User: The target is an RNA methyltransferase from Pentapetalae, possibly a single domain.

Target sequence: MGFTHRESGTMLGAPKQFLSVTKWIHLNWGDDGLISLFTKIWRLLHPGGVFVLEPQPWESYEKNRRVSETTASNYRSIMFRPESFQEILLDKIGFRMVEDVTSGLSDTRTGFDRPIFAFYK

Starting nanobody, numbered sequentially: QVQLVESGGGLVQPGGSLRLSCVDSRSISDSYRKNWYRQAPGKERELVAALLIYDRAAYADSVKGRFTISRDNAKNTVYLQMRDLKPEDTAVYYCNLRPLFSGEEGPWGQGTQVTVSS

Backbone model:
């Protein structure tokens, strides 16, 4: 049984808000919040469990940076941008494998989907 | 109220090394994020290194591979080891210790000057 970070719906129909919860945690709590989230997910998974992630691009962070003084301040201090999340999850958190599962999980037509990754404990 | 002390700056030739120190009792606390910022004349202060929760280190792209942040709990000290220094590293360097998940960037100490010049 895998652990999926579920924020708003089913895995196959997950809307954009499921995908943005990681961004909002990151903007509201900074890199420490992101690392805490990834670490907690890893600890809660059973061996062989899976964490599914669709990273928001940095442009999405930039567009939302000024929602509050806190998000603006954290945006200036973020050092772990979304393109480094795979490295963090594998090298620092301790997931053993990653798989691009975009085609199996996207509910939109190909060509416009953001990558979706499955990380295995 | 708490007055951290930065030290270890100086004049160094390009390619040289320096180790900056930041002494403060909060450096041993896992509830505090440890940061190094720098500010060159006429420029905005920029974050260059952080020691995050669980002692995870992060670096600005401009210093990756050359700078290392660490701490020594026995000495209540956060370090910034700088290697392969370049003229563009010239700045006043500031240590910043703030509670985890805080969005506030201040307060700031006096900093320590690093000058890289031939």
């Amino acid at each position: 049984m895998g652990f999926t970070h579920r924020e708003s719906g089913t895995m196959l129909g997950a809307p954009k808000q499921f995908l943005s919860v990681t961004k909002w945690i990151h903007l509201n709590w900074g890199d420490d919040g992101l690392i805490s989230l990834f670490t907690k997910i890893w600890r809660l998974l059973h061996p062989g469990g899976v964490f599914v992630l669709e990273p928001q691009p940095w442009e999405s962070y930039e567009k939302n940076r000024r929602v509050s003084e806190t998000t603006a301040s954290n945006y200036r201090s973020i050092m772990f941008r979304p393109e480094s999340f795979q490295e963090i999850l594998l090298d620092k958190i301790g997931f053993r494998m990653v798989e691009d599962v975009t085609s199996g999980l996207s509910d939109t037509r190909t060509g416009f989907d953001r990558p979706i990754f499955a990380f295995y404990k | 109220q708490v007055q951290l002390v930065e030290s270890g700056g100086g004049l160094v030739q390009p390619g040289g090394s320096l180790r900056l120190s930041c002494v403060d009792s909060r450096s041993i606390s896992d509830s505090y994020r440890k940061n190094w910022y720098r500010q060159a004349p006429g420029k905005e202060r920029e974050l260059v290194a952080a020691l995050l929760i669980y002692d995870r280190a992060a670096y600005a792209d401009s210093v990756k591979g050359r700078f290392t942040i660490s701490r020594d709990n026995a000495k209540n000290t956060v370090y910034l080891q700088m290697r392969d220094l370049k003229p563009e590293d010239t700045a006043v360097y500031y240590c910043n210790l703030r509670p985890l998940f805080s969005g506030e960037e201040g307060p700031w100490g006096q900093g320590t000057q690093v000058t890289v010049s031939s």

Advisor: All structures and outcomes here are computed predictions, not experimental measurements.

User: What does Tyr54Asp do in the nanobody's CDR2?

Advisor: This mutant ranks far lower than the starting design. Tyr54 rests against the target's Ile35 and Thr39, whereas aspartate leaves the nanobody without a reliable pose. A short, charged side chain probably suits that partly nonpolar helix surface poorly.

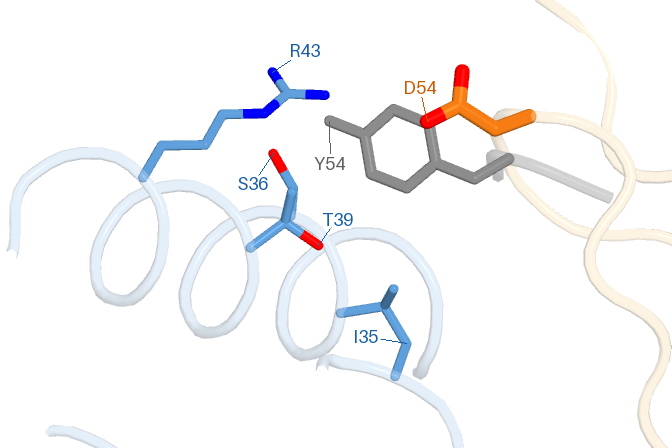
Tyr54Asp near the target's Ile35 and Thr39, with the old side chain gray, the new one orange and target residues blue. Dashes in these pictures mark polar contacts in a single prediction; some don't hold up in repeat predictions, and the text doesn't count them.

User: What about Leu52Phe, also in CDR2?

Advisor: It falls far lower in the ranking. Leu52 fits against the target's Asp31, Asp32 and Phe80. With phenylalanine the placement becomes uncertain, perhaps because the rigid ring needs more room.

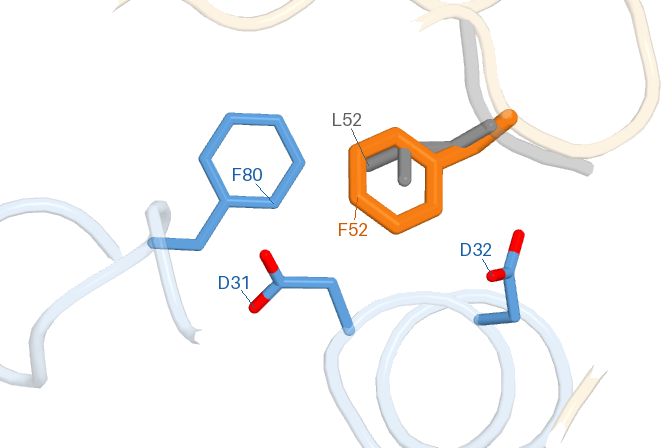
Leu52Phe laid onto the earlier pose, beside the target's Asp31, Asp32 and Phe80.

User: How does Arg33Lys in CDR1 fare?

Advisor: Far lower as well. Arg33 hydrogen-bonds to the backbone of the target's Ser77, and the lysine mutant has no dependable pose. Positive charge alone seems insufficient, so arginine's reach and flat guanidinium group may matter.

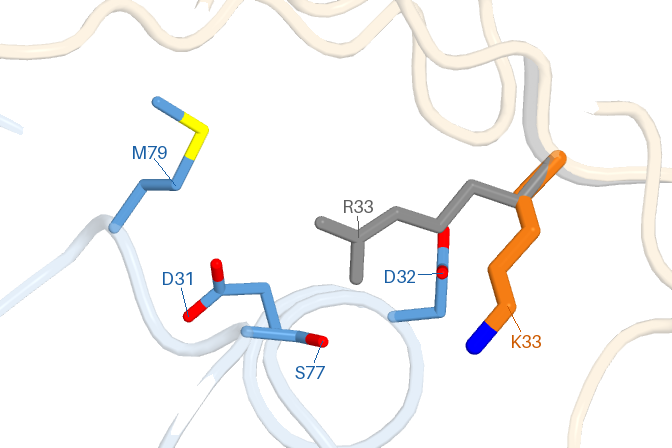
Arg33Lys laid onto the earlier pose, near the target's Asp31 and Ser77.

User: And Arg98Ile in CDR3?

Advisor: The mutant ranks far below the start. Arg98 forms a hydrogen bond with the target's Ser77, and with isoleucine no convincing complex emerges. This spot may need a long polar or positive side chain.

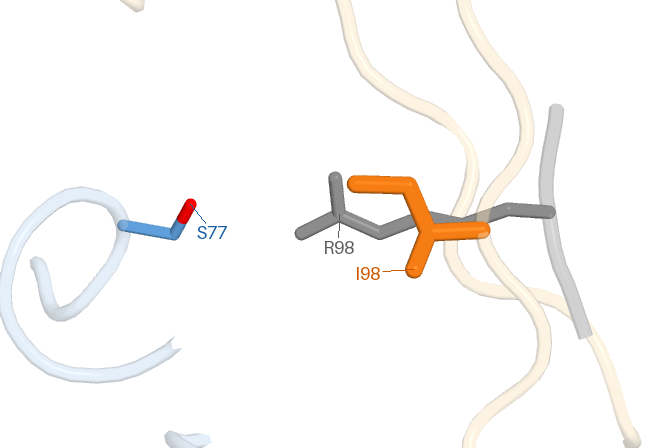
Arg98Ile beside the target's Ser77.

User: What happens with Leu100Arg in the same loop?

Advisor: It ranks higher and becomes the current lead. Leu100 simply lies against the target's Asp32. Arginine keeps that contact and adds a salt bridge, so complementing the acidic residue is the likely benefit.

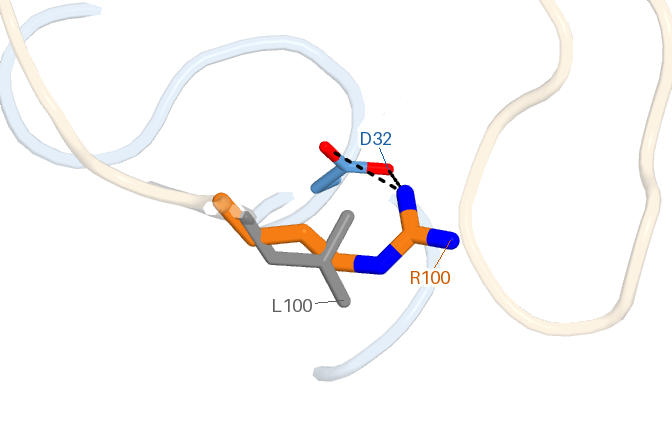
Leu100Arg beside the target's Asp32.

User: How does Ile53Phe in CDR2 compare?

Advisor: It ranks far lower than the current lead. Ile53 touches the target's Asp32 and Ile35, and its backbone hydrogen-bonds to Asp32. Phenylalanine preserves the Asp32 interactions but loses Ile35, suggesting that the compact, branched shape fits this helix better.

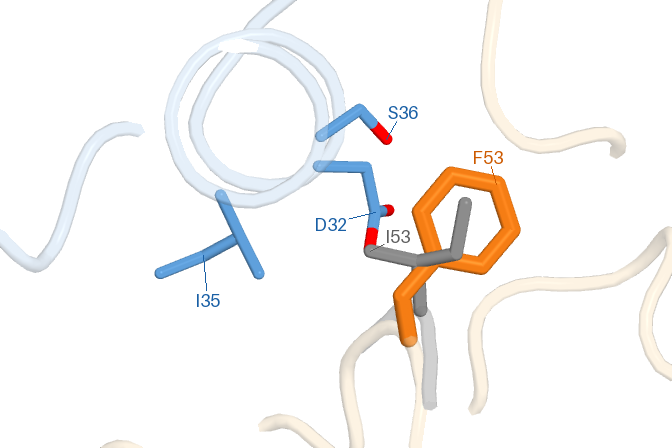
Ile53Phe near the target's Asp32, Ile35 and Ser36.

User: What does Arg33Phe do?

Advisor: The ranking drops far lower. A phenyl ring cannot donate the hydrogen bond that arginine gives the target's Ser77 backbone, and no trustworthy pose results. Bulk apparently cannot replace that polar anchor.

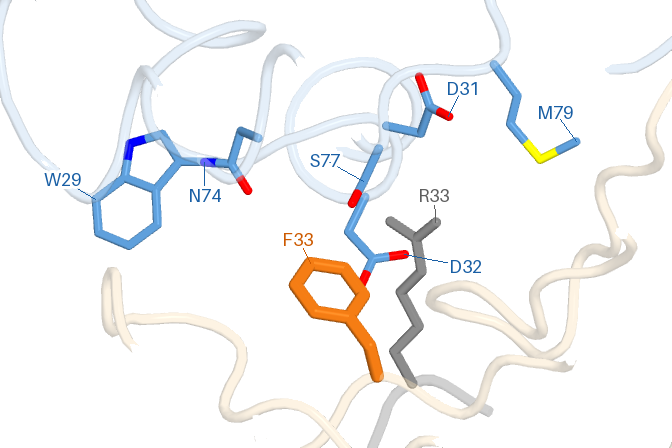
Arg33Phe near the target's Asp31, Asp32 and Ser77.

User: And Ala50Glu in CDR2?

Advisor: This ranks far lower. Ala50 only grazes the target's Met79, and glutamate leaves the docking unresolved. It may crowd a tight space while bringing negative charge toward the target's Asp31 and Asp32.

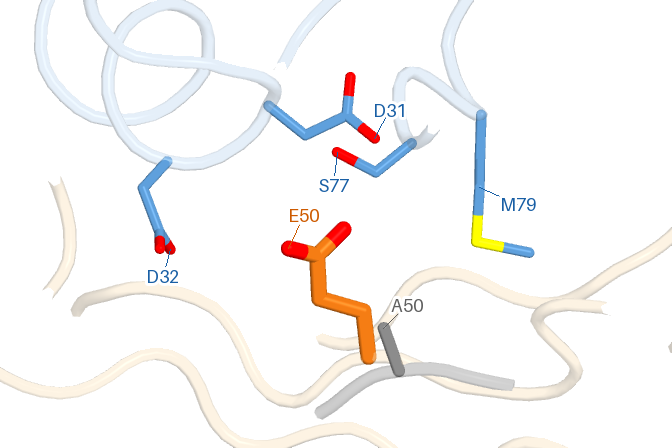
Ala50Glu near the target's Asp31, Asp32 and Met79.

User: Where does Arg56Ile in CDR2 land?

Advisor: Higher, so it joins Leu100Arg in the current lead. Arg56 hydrogen-bonds to the backbone of the target's Lys92. Isoleucine gives up that bond but nestles against the target's Ile35, Phe80 and Lys92. Nonpolar packing appears more valuable here, and removing a positive charge beside lysine may also help.

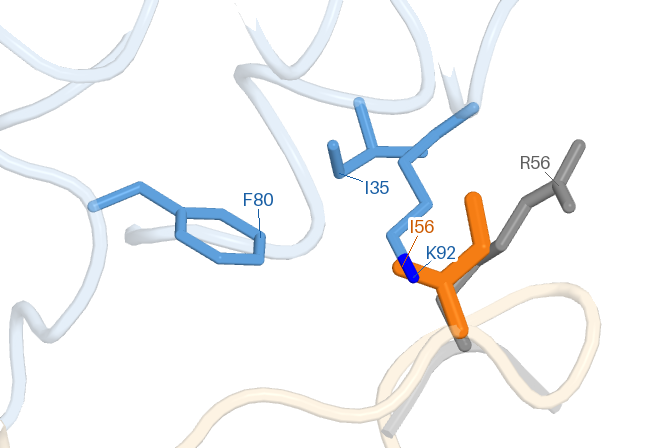
Ile in place of Arg56, among the target's Ile35, Phe80 and Lys92.

User: What about Ala58Met, further along CDR2?

Advisor: It ranks higher and is carried into the current lead. Alanine touches the target's Met79 and Phe80, and methionine reaches Ile88 too, plausibly filling out a hydrophobic patch.

Neighboring contacts also shift. The nanobody's Arg33 gains a salt bridge to the target's Asp31, and its Ala50 settles against Met79. Its Leu52 trades the target's Asp32 and Phe80 for Ile35, while its Ile56 loses Phe80. The benefit may partly reflect this rearrangement.

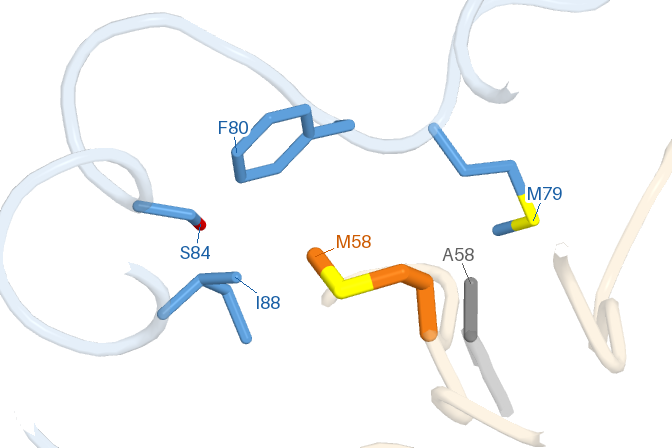
Ala58Met near the target's Met79, Phe80 and Ile88.

User: How does Arg98Lys fare?

Advisor: It ranks about level, so the current lead keeps arginine. Lysine loses the hydrogen bond to the target's Ser77 and only brushes Asn74 and Ser77. That bond therefore seems dispensable. Taken with the isoleucine mutant, this points to a preference for a long, positive side chain.

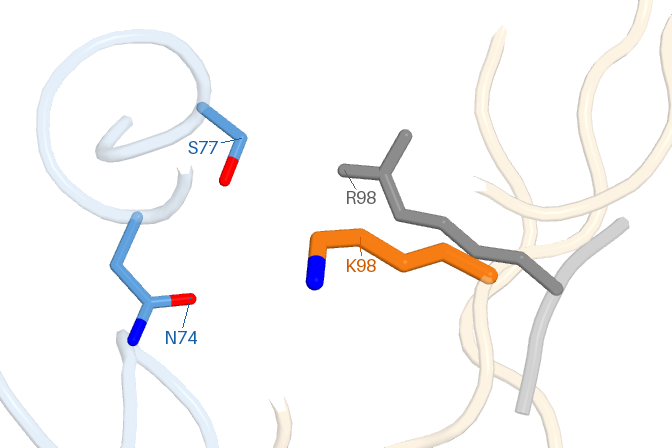
Arg98Lys near the target's Asn74 and Ser77.

User: And Arg33Leu?

Advisor: That mutant ranks far lower. Arg33 now links the target's Asp31 and Ser77 through its salt bridge and backbone hydrogen bond, whereas leucine merely skims Asp32. The nanobody's Phe101 also loses touch with the target's Gly33. Together with lysine and phenylalanine, this suggests a specific need for arginine.

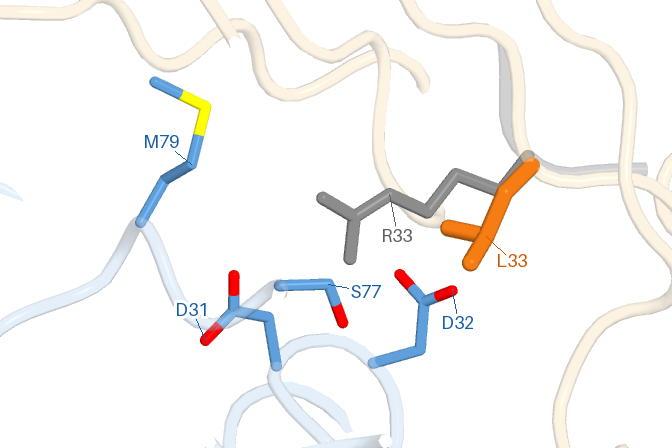
Arg33Leu near the target's Asp31, Asp32 and Ser77.

User: What does Glu105Lys do in CDR3?

Advisor: The ranking is essentially unchanged, and the current lead stays. Glu105 forms a salt bridge with the target's Arg76, while lysine makes no lasting contact. The nanobody's neighboring Glu104 takes over the bridge, which may explain why the charge reversal is tolerated.

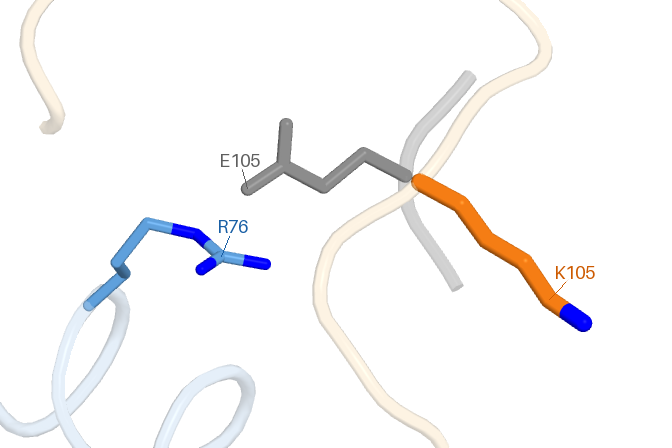
Glu105Lys near the target's Arg76.

User: What happens with Leu52Arg?

Advisor: It ranks lower. Like leucine, arginine contacts the target's Asp31 and Ile35, and it adds a salt bridge to Asp31 and a hydrogen bond to the Ser77 backbone. However, the nanobody's Arg33 loses those very bonds, and its Ala50 comes away from the target's Met79. The new arginine seems to displace an existing anchor. As with phenylalanine, a larger residue appears to fit less well.

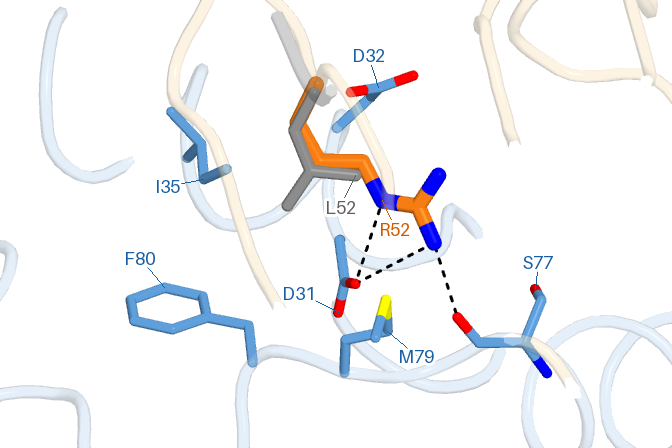
Leu52Arg near the target's Asp31, Ile35 and Ser77.

User: How about Asp55Gly in CDR2?

Advisor: It ranks much the same and is not kept. Neither residue makes a persistent contact with the target. The nanobody's Met58 slips off the target's Ile88 without evident cost, so that contact alone may not explain methionine's advantage.

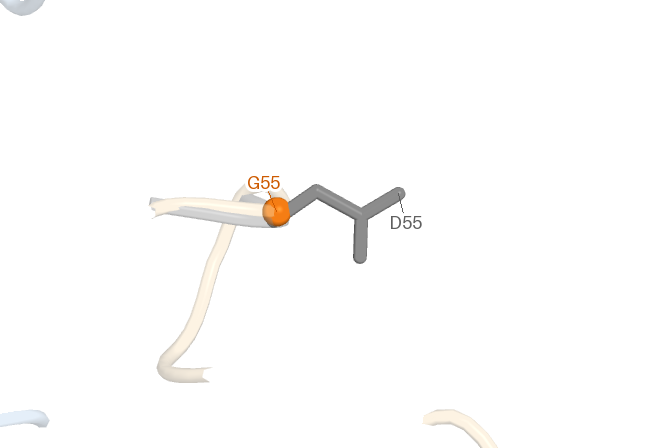
Asp55Gly, with no target residue close enough to draw.

User: And Met58Glu?

Advisor: This one ranks lower than the current lead. Of the target's Met79, Phe80 and Ile88, glutamate retains only Met79, and the nanobody's Ala50 loses its own contact with that residue. A carboxylate is probably a poor match for this greasy surface.

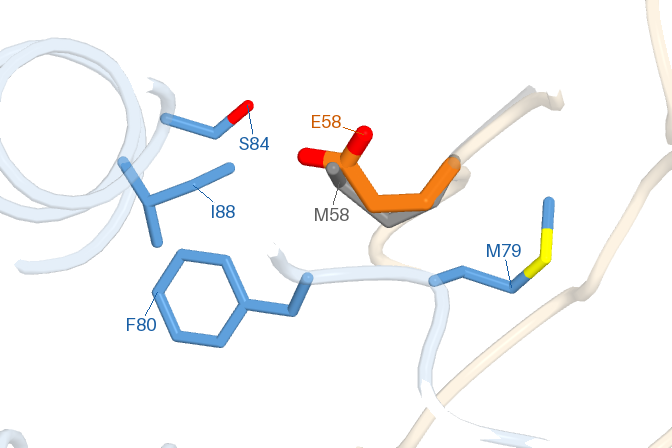
Met58Glu near the target's Met79, Phe80 and Ile88.

User: Where does Glu104Asp in CDR3 rank?

Advisor: About even, leaving the current lead in place. Glu104 has only a glancing contact with the target's Ser73, and the shorter aspartate has no stable partner. There seems to be little to lose here while Glu105 is present.

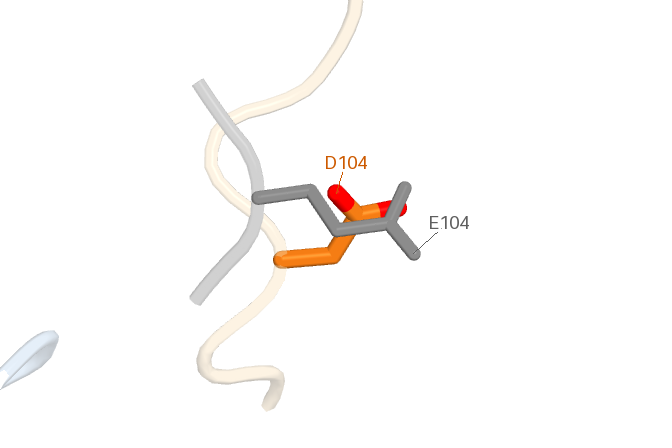
Glu104Asp, with no target residue close enough to draw.

User: What about Tyr54Met?

Advisor: It ranks on a par with the current lead, which keeps tyrosine. Methionine lightly touches the target's Ile35, Thr39 and Lys92, replacing tyrosine's firmer packing on Ile35 and Thr39. Given the aspartate result, a sizable uncharged side chain seems to matter more than an aromatic ring.

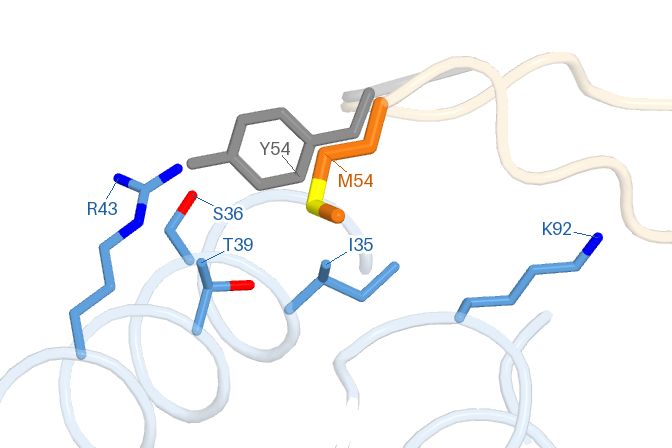
Tyr54Met near the target's Ile35, Thr39 and Lys92.

User: Which design comes out best overall, and what does this target want from a binder?

Advisor: The best design combines Leu100Arg, Arg56Ile and Ala58Met. It ranks far higher than the start, with a confidently predicted interface.

Final sequence: QVQLVESGGGLVQPGGSLRLSCVDSRSISDSYRKNWYRQAPGKERELVAALLIYDIAMYADSVKGRFTISRDNAKNTVYLQMRDLKPEDTAVYYCNLRPRFSGEEGPWGQGTQVTVSS

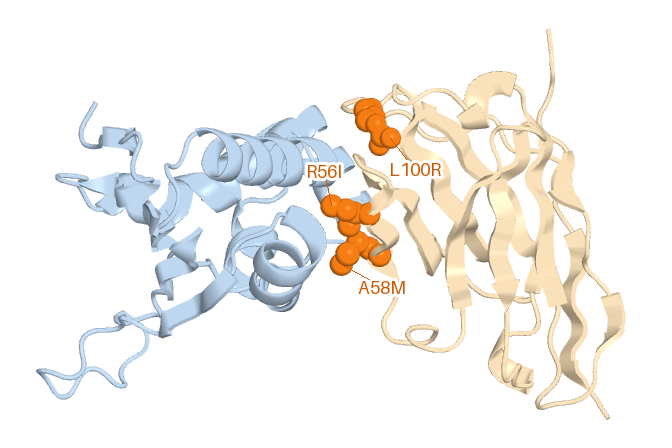
The whole final complex, with the target pale blue, the nanobody pale orange and the changed side chains as orange spheres.

The predictions favor arginines facing the target's acidic pair: the nanobody's Arg33 links Asp31 to Ser77, and its Arg100 pairs with Asp32. Nanobody position 98, near the target's Ser77, accepts arginine or lysine.

They also favor nonpolar side chains over the target's Ile35, Met79, Phe80 and Ile88. The nanobody supplies these through a small Ala50, aliphatic Leu52, Ile53 and Ile56, and a longer Met58, with tyrosine or methionine at 54. Its Leu47, Phe101 and Gly103 also contact the target but are untested, while positions 55, 104 and 105 each tolerate the single mutation tried.

The nanobody changes to avoid, by these predictions, are replacing Arg33, putting acidic residues at 50, 54 or 58, using phenylalanine at 52 or 53, placing isoleucine at 98, and adding an arginine at 52 that competes for Arg33's partners.